The nanobody studied here covers a mostly helical surface of a methyl-accepting chemotaxis protein from Synechocystis, where acidic, polar and hydrophobic side chains lie side by side. All structures and binding effects described, however plausible, are computed rather than measured.

Target: MGIAVWSEDLACGYELIDLQHQHLFSLINSLDESLQKPITREELSLLLADLLEYTGFHFRCEEELMWSLDYPHLFEHRTIHEKLTKQVMDLQFRLQHEESTLAVFFDVSSFLADWLRHHIQENDIKMIHFVRRVLKEKQEQGKQVQAIG

Starting nanobody: QVQLVESGGGLVQAGDSLRLACAASGIDFIMFAMGWFRQAPGKEREYIARISFNGLNTYYADSVKGRYTISRDNAKNTAYLQMNSLKPEDTANYYCAATRPFSPSVRESYIQYWGQGTQVTVSS

Predicted complex (target, then binder):
Amino acid sequence: MGIAVWSEDLACGYELIDLQHQHLFSLINSLDESLQKPITREELSLLLADLLEYTGFHFRCEEELMWSLDYPHLFEHRTIHEKLTKQVMDLQFRLQHEESTLAVFFDVSSFLADWLRHHIQENDIKMIHFVRRVLKEKQEQGKQVQAIG
Amino acid sequence: QVQLVESGGGLVQAGDSLRLACAASGIDFIMFAMGWFRQAPGKEREYIARISFNGLNTYYADSVKGRYTISRDNAKNTAYLQMNSLKPEDTANYYCAATRPFSPSVRESYIQYWGQGTQVTVSS
Repeated sequence: MGIAVWSEDLACGYELIDLQHQHLFSLINSLDESLQKPITREELSLLLADLLEYTGFHFRCEEELMWSLDYPHLFEHRTIHEKLTKQVMDLQFRLQHEESTLAVFFDVSSFLADWLRHHIQENDIKMIHFVRRVLKEKQEQGKQVQAIG
Repeated sequence: QVQLVESGGGLVQAGDSLRLACAASGIDFIMFAMGWFRQAPGKEREYIARISFNGLNTYYADSVKGRYTISRDNAKNTAYLQMNSLKPEDTANYYCAATRPFSPSVRESYIQYWGQGTQVTVSS
């Protein structure tokens, strides 16, 4: 069992976002497994690059959803995303520019697992509840227009 | 059932260009970094190019850097390898590969799925 455990109480009910959250858990577990054995700086650099790319992709999907539906807390939510992105970028910079031992990265996977679980519970579920409500309202409005016309 | 199917191989002249395609089915393509390997007669298989799941990061072996370009089209579940300025030394069987999700991909041992290969022959 990996360090980042998916459970159904983390499901927000929006298939794309739930799938992306499960992918992020898999990424964190892969990072953790790699840190449990000898790893080269090149291999760790690739993992951090994949982490940055996937979190950026995932955050853009959420932010586009929030923007398209006028989510009132978009700025606050985006700021949380930017903070994590900067933290991972700082780790990548340190890997490229410091001769520190790879031991400095041993706690990164645990931090990311805790961060992701907390972020989903405190922020993403609320955002997706809003998204689902608005989309349901638009669907019902469309049915009323089609029935009249 | 997962399949990676290469196409676009063949016989070309030195200096020519060729584009390989790798069509994937049976996998969630966005989860996979895609790569290309080649194996020349009598040689070990060489990891020559890798592209990250959404295309932002690429890797090229020194032997092909500047001449080859890897790309992907996630809407079509397809990876591509554009090969320019081909040399007789590029003659090889070319294999498409998908890594284990979110694993370091520079080692052959991390490849989860392989294509069957497509032959590229470059005559002088």

Numbering runs sequentially along each chain, not by an antibody scheme. Mutations are always in the binder, whose binding loops are CDR1, CDR2 and CDR3.

## Round 1

Binder M31 (CDR1) rests on target H23, N54 (CDR2) on target E53, and P104 (CDR3) on target E43 and L47. How should the M31L, N54L, P104A variant rank against the starting design?

Prediction: Above it, so all three carry forward. Binder L31 keeps its contact, L54 adds target F57, and A104 lies against target L47 and D50, though binder D28 loses its hydrogen bond to target H23. Leucine beside an aromatic ring plausibly helps, but no mutation can be credited individually.

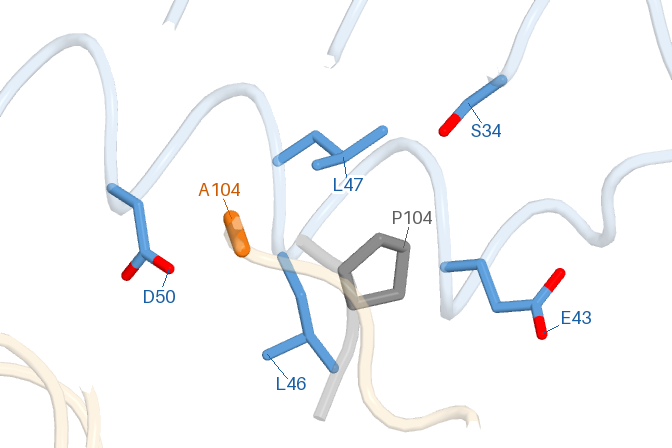
P104A near target E43, L47 and D50, with the old side chain gray, the new one orange and target residues blue. The close-ups each come from a single predicted structure, whose polar contacts are dashed; the text goes by what most predictions agree on, which may be fewer bonds.

## Round 2

Binder L31 touches target H23, while in CDR2, R50 forms a salt bridge with target D50 and L56 meets target E53. Are L31F, R50W and L56V tolerated together?

Prediction: No, much affinity is lost, and no reliable pose emerges. Replacing a charge partner with bulky tryptophan is one possible cause.

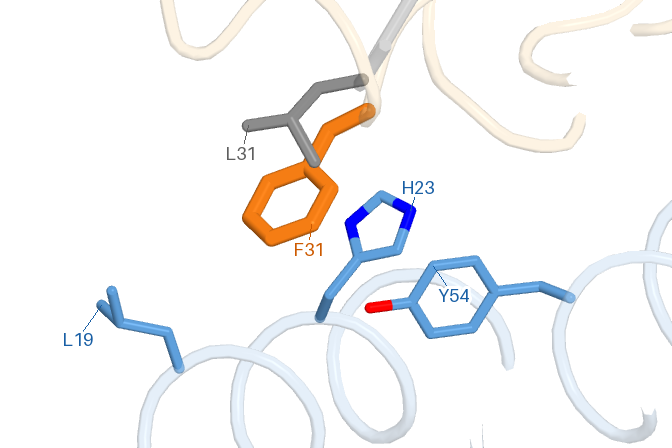
L31F with target L19, H23 and Y54.

## Round 3

Binder L54 contacts target E53 and F57. In CDR3, F102 covers target H23, S26 and L27, and S103 grazes target S30. How does L54F, F102L, S103A stack up against the best design so far?

Prediction: Ahead of it, and all three are kept. Binder F54 holds the same partners, L102 adds target Y54, and A103 brushes target L27, S30 and D50. Aromatic packing at 54 and a more adaptable side chain at 102 may both contribute.

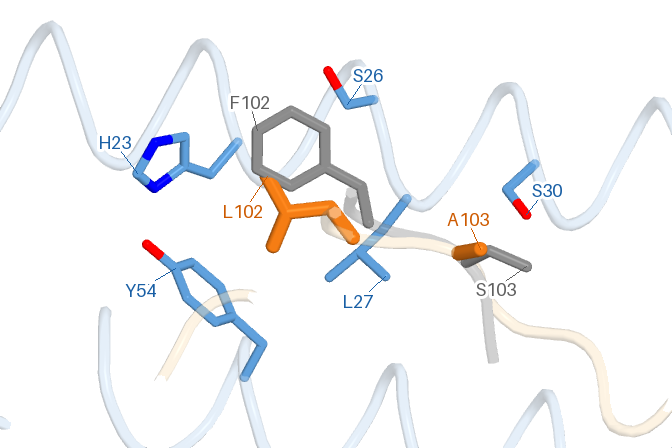
F102L and S103A with target H23, L27, S30 and Y54.

## Round 4

Binder D28 in CDR1 now has no lasting target contact. Is binding up, down or flat after D28I?

Prediction: Sharply down. Isoleucine makes no contact either. Binder Y110 gains a hydrogen bond to target K37, but binder R100 loses its salt bridge to target E33, and binder V106 leaves target L46. The effect seems indirect, perhaps through loop shape.

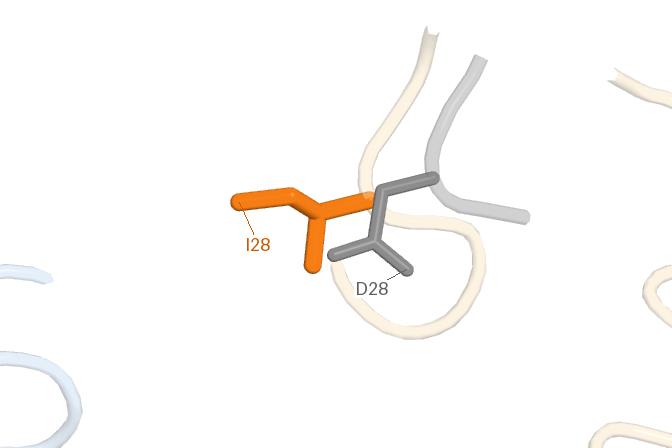
D28I, with no target residue close enough to draw.

## Round 5

Binder L31 touches target H23, F54 meets target E53 and F57, and L102 covers target H23, S26, L27 and Y54. Would L31Y, F54R and L102K change binding?

Prediction: Yes, it becomes far weaker, with no dependable pose. Putting charges at two hydrophobic contacts is probably costly, though the tyrosine may share the blame.

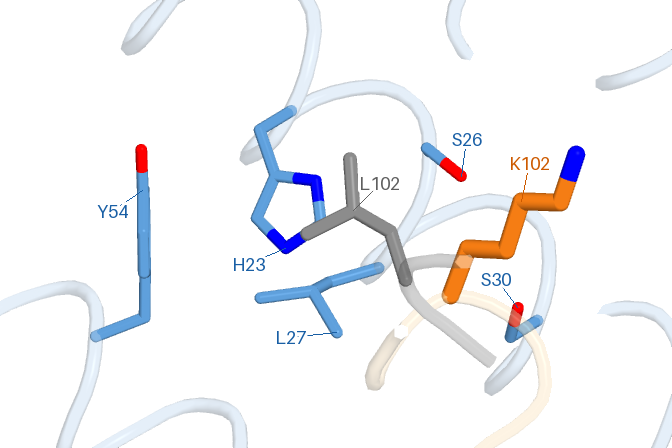
L102K with target H23, S26, L27 and Y54.

## Round 6

Binder V106 in CDR3 sits against target E43 and L46. Where should V106A rank against the best design so far?

Prediction: Far below it. Alanine loses both contacts, and binder L102 slides from target H23 and S26 toward L47, D50 and L51. Valine may brace the loop in position.

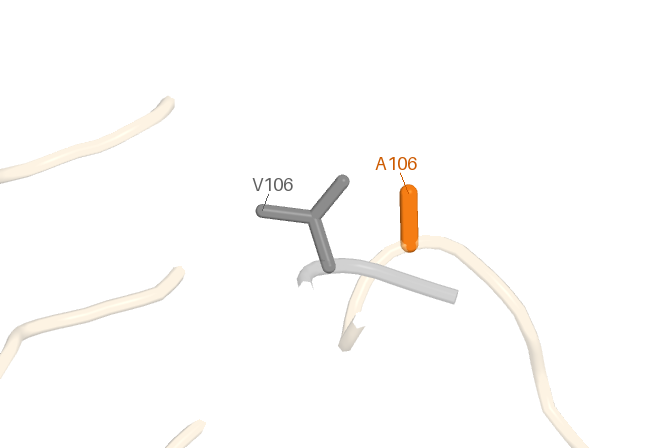
V106A, with the old binder laid onto the new pose and no target residue within drawing range.

## Round 7

Binder S52 (CDR2) hydrogen-bonds to target E53, R100 (CDR3) pairs with target E33, and L102 lies over target H23, S26, L27 and Y54. Does affinity survive S52A, R100N and L102P?

Prediction: No, it falls steeply, and the pose is uncertain. A hydroxyl and a charge disappear while proline constrains the backbone, and any of these could be responsible.

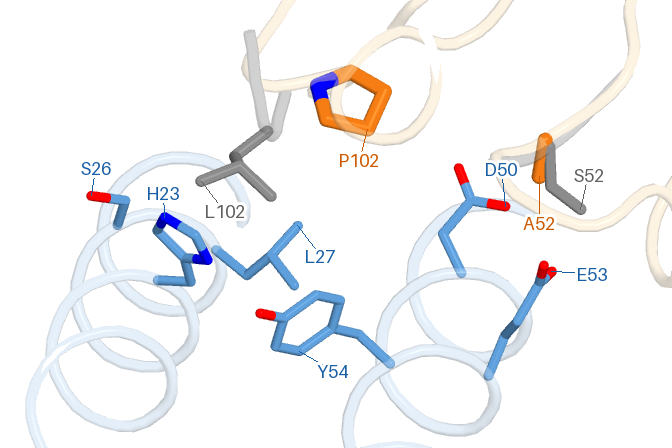
L102P and S52A laid onto the earlier design's pose, near target H23, L27 and E53.

## Round 8

Binder N57 in CDR2 rests on target A49 and hydrogen-bonds to its backbone and to target E53. How does N57D compare with the best design so far?

Prediction: Far behind it, without a trustworthy pose. Aspartate cannot donate hydrogen bonds as the amide does, and its charge likely repels target D50 and E53.

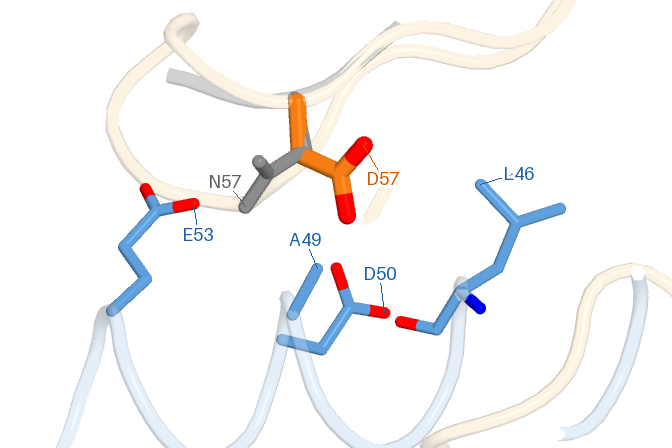
N57D laid onto the earlier design's pose, near target A49, D50 and E53.

## Round 9

Binder I30 in CDR1 makes no consistent target contact. Does I30D send binding up, down or nowhere?

Prediction: Up, and it joins the best design so far. Aspartate also stays clear of the target, and binder G55 loses a backbone hydrogen bond to target E53. The contacts do not explain the gain.

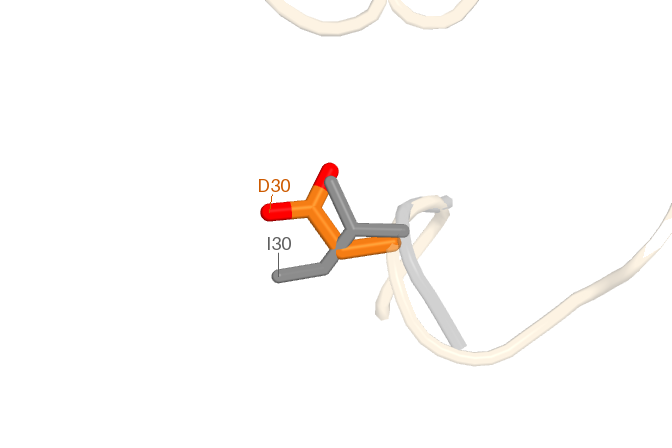
I30D, with no target residue near enough to show.

## Round 10

Binder F54 now contacts target E53, Y54 and F57, L56 touches target E53, and R100 pairs with target E33. Would F54L, L56G and R100K make any difference to binding?

Prediction: Yes, it weakens. Binder L54 misses target Y54, and K100 finds no steady partner. Binder G56 makes a backbone hydrogen bond to target E53, while binder N57 loses its bond there. Reduced packing and the missing salt bridge may both matter.

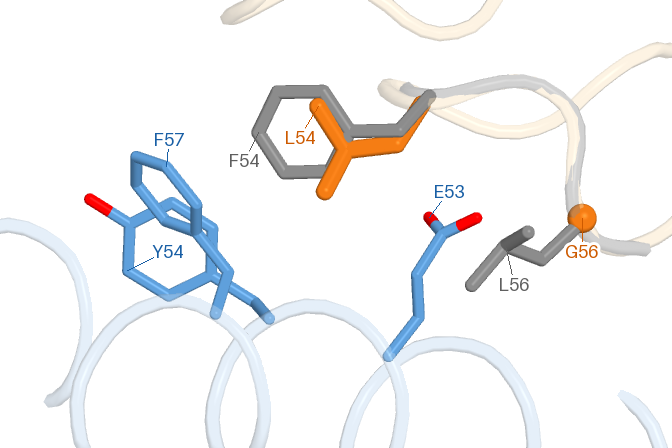
F54L and L56G with target E53, Y54 and F57.

## Round 11

Binder Y110 in CDR3 hydrogen-bonds to target S34. How should Y110E rank against the best design so far?

Prediction: Below it. Glutamate only grazes target K37, and binder R107 ends up near that same positive charge. A lost hydrogen bond and added repulsion could explain the decline.

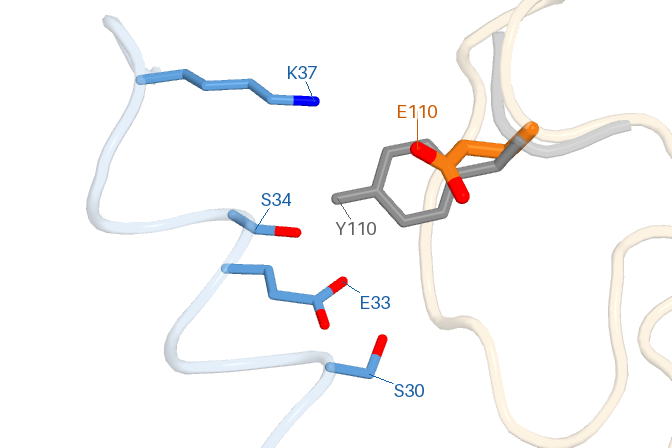
Y110E with target E33, S34 and K37.

## Round 12

Binder F32 (CDR1) and P101 (CDR3) lack steady target contacts, while F54 meets target E53, Y54 and F57. Are F32Y, F54L and P101G tolerated?

Prediction: No, affinity drops greatly. Binder Y32 makes no contact, L54 misses target Y54, and G101 skims target S30. Binder R100 loses target E33, and binder L102 leaves target H23 and S26 for S30, L31 and D50, suggesting a rearranged CDR3.

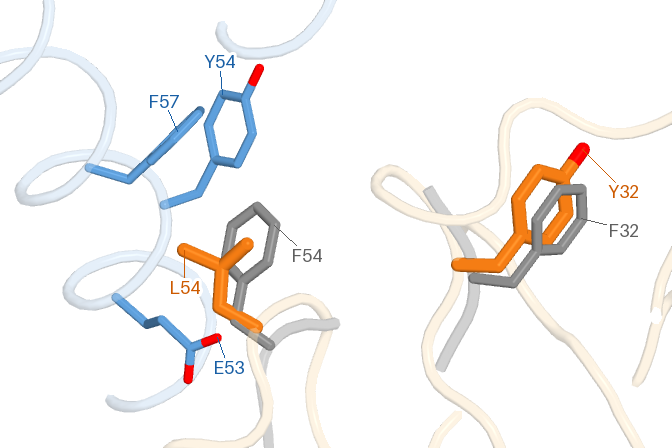
F54L and F32Y, with target E53, Y54 and F57.

## Round 13

Binder P101 has no firm contact but sits between R100 and L102, which do. How does P101G alone stack up against the best design so far?

Prediction: Behind it. Glycine brushes target L27 and S30, the salt bridge to target E33 breaks, and binder L102 again leaves target H23 and S26. Proline's rigid ring probably keeps its neighbours aligned.

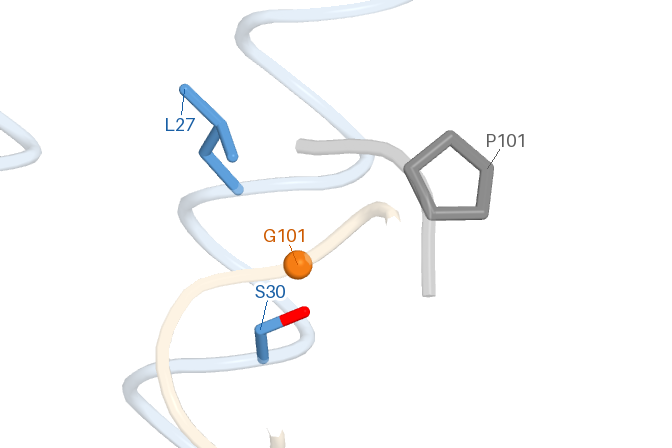
P101G near target L27 and S30, with the old binder laid onto the new pose.

## Round 14

Binder D28 has no steady partner, F54 contacts target E53, Y54 and F57, and L56 touches target E53. Is binding up, down or flat with D28I, F54L and L56G?

Prediction: Far down. Binder I28 remains out of contact, and the CDR2 changes repeat those of round 10. Binder Y110 also loses its bond to target S34. Given round 4, D28I is a likely contributor.

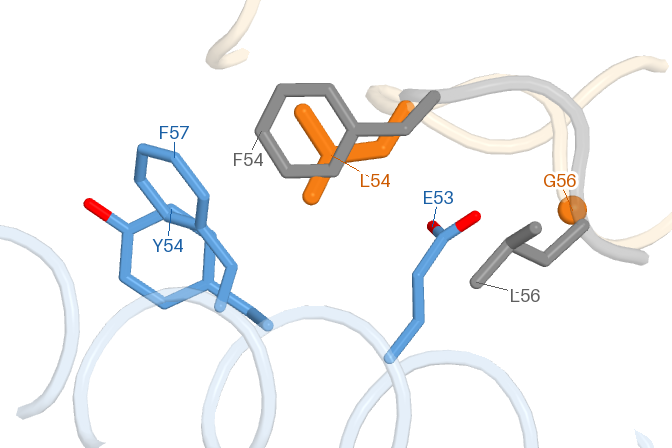
F54L and L56G beside target E53, Y54 and F57.

## Round 15

Binder F54 lies on target E53, Y54 and F57, and R100, next to the noncontacting P101, pairs with target E33. Would F54L, R100K and P101G alter binding?

Prediction: Yes, it becomes much weaker. Binder L54 misses target Y54, K100 forms no salt bridge, and L102 slips as before. The loss exceeds that of P101G alone, suggesting that one or both other mutations add a cost.

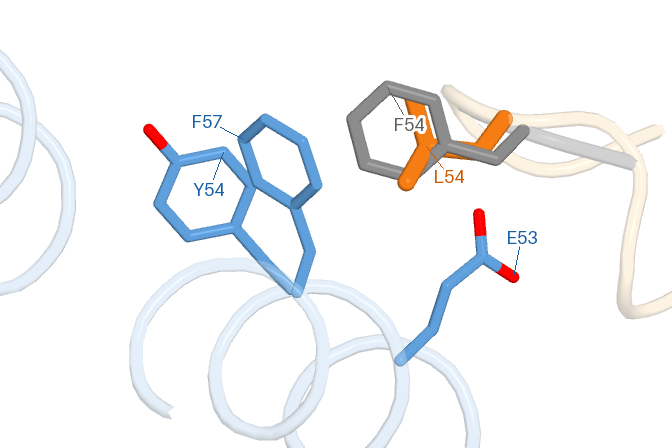
F54L with target E53, Y54 and F57.

## Round 16

In CDR3, binder R100 pairs with target E33, S105 grazes target L47, and V106 now lightly touches target E43 and L46. Where should R100N, S105T, V106F rank?

Prediction: Far below the best design so far. The pose shifts: binder N100 hydrogen-bonds to target S30, T105 loses contact, F106 rests on target L46, and L102 leaves target H23 and S26. The new contacts apparently cannot make up for the old arrangement.

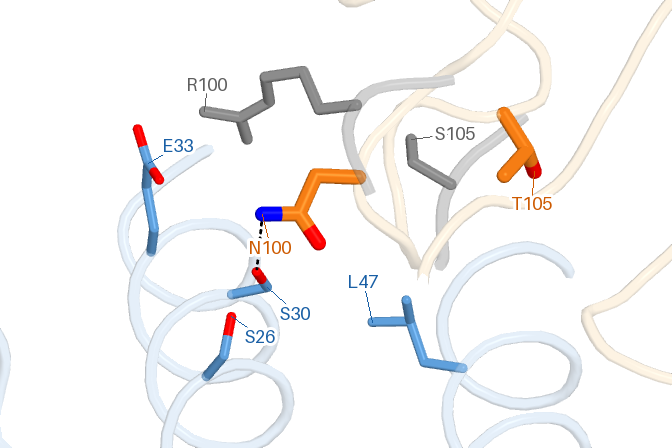
R100N and S105T with target S30, E33 and L47.

## Round 17

Binder F54 contacts target E53, Y54 and F57, L56 touches target E53, and N57 hydrogen-bonds to target A49 and E53. Is affinity preserved with F54L, L56Y and N57H?

Prediction: No, it falls heavily. Binder L54 misses target Y54, and Y56 stays on target E53. Binder H57 touches target A49 and E53 but bonds to neither. Together with N57D, this suggests that asparagine's particular hydrogen bonds matter.

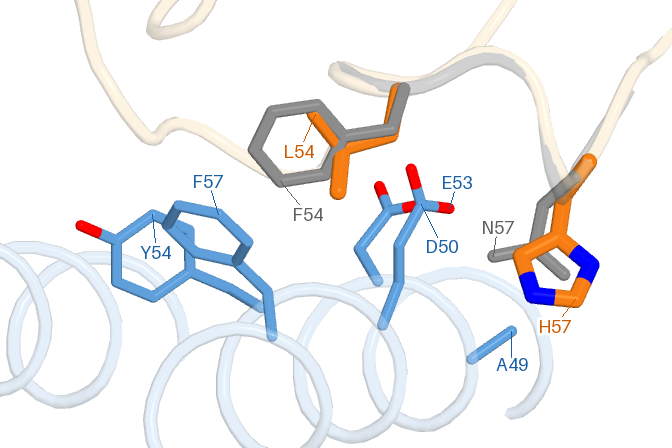
F54L and N57H with target A49, E53, Y54 and F57.

## What the predictions favor

The overall best design comes from round 9 and carries I30D, M31L, N54F, F102L, S103A and P104A. It is predicted to bind far better than the start, with moderate confidence in its modelled interface.

Final nanobody: QVQLVESGGGLVQAGDSLRLACAASGIDFDLFAMGWFRQAPGKEREYIARISFFGLNTYYADSVKGRYTISRDNAKNTAYLQMNSLKPEDTANYYCAATRPLAASVRESYIQYWGQGTQVTVSS

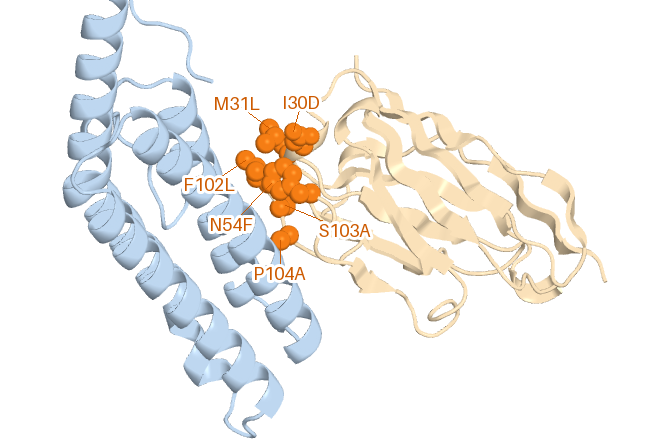
The final complex, with the target pale blue, the binder pale orange and side chains that differ from the start as orange spheres.

The predictions favor hydrophobic packing flanked by well-placed polar partners. Binder F54 offers an aromatic ring to target Y54 and F57, binder L102 covers target H23, S26 and L27, and small binder A104 fits against target L47 and D50. Binder S52 and N57 donate hydrogen bonds to target E53, while binder Y110 bonds to target S34. Binder arginines at 50, 100 and 107 pair with target D50, E33 and E43, respectively. Several of these preferences rest on combined mutations or modelled contacts alone.

Single mutations argue against a negative charge at binder 57 or 110, alanine at 106, glycine at 101 and isoleucine at 28. Combined ones also caution against charges at binder 54 and 102. Positions with no steady target contact deserve care too, since the predictions favor aspartate at binder 28 and 30 and a rigid proline at 101.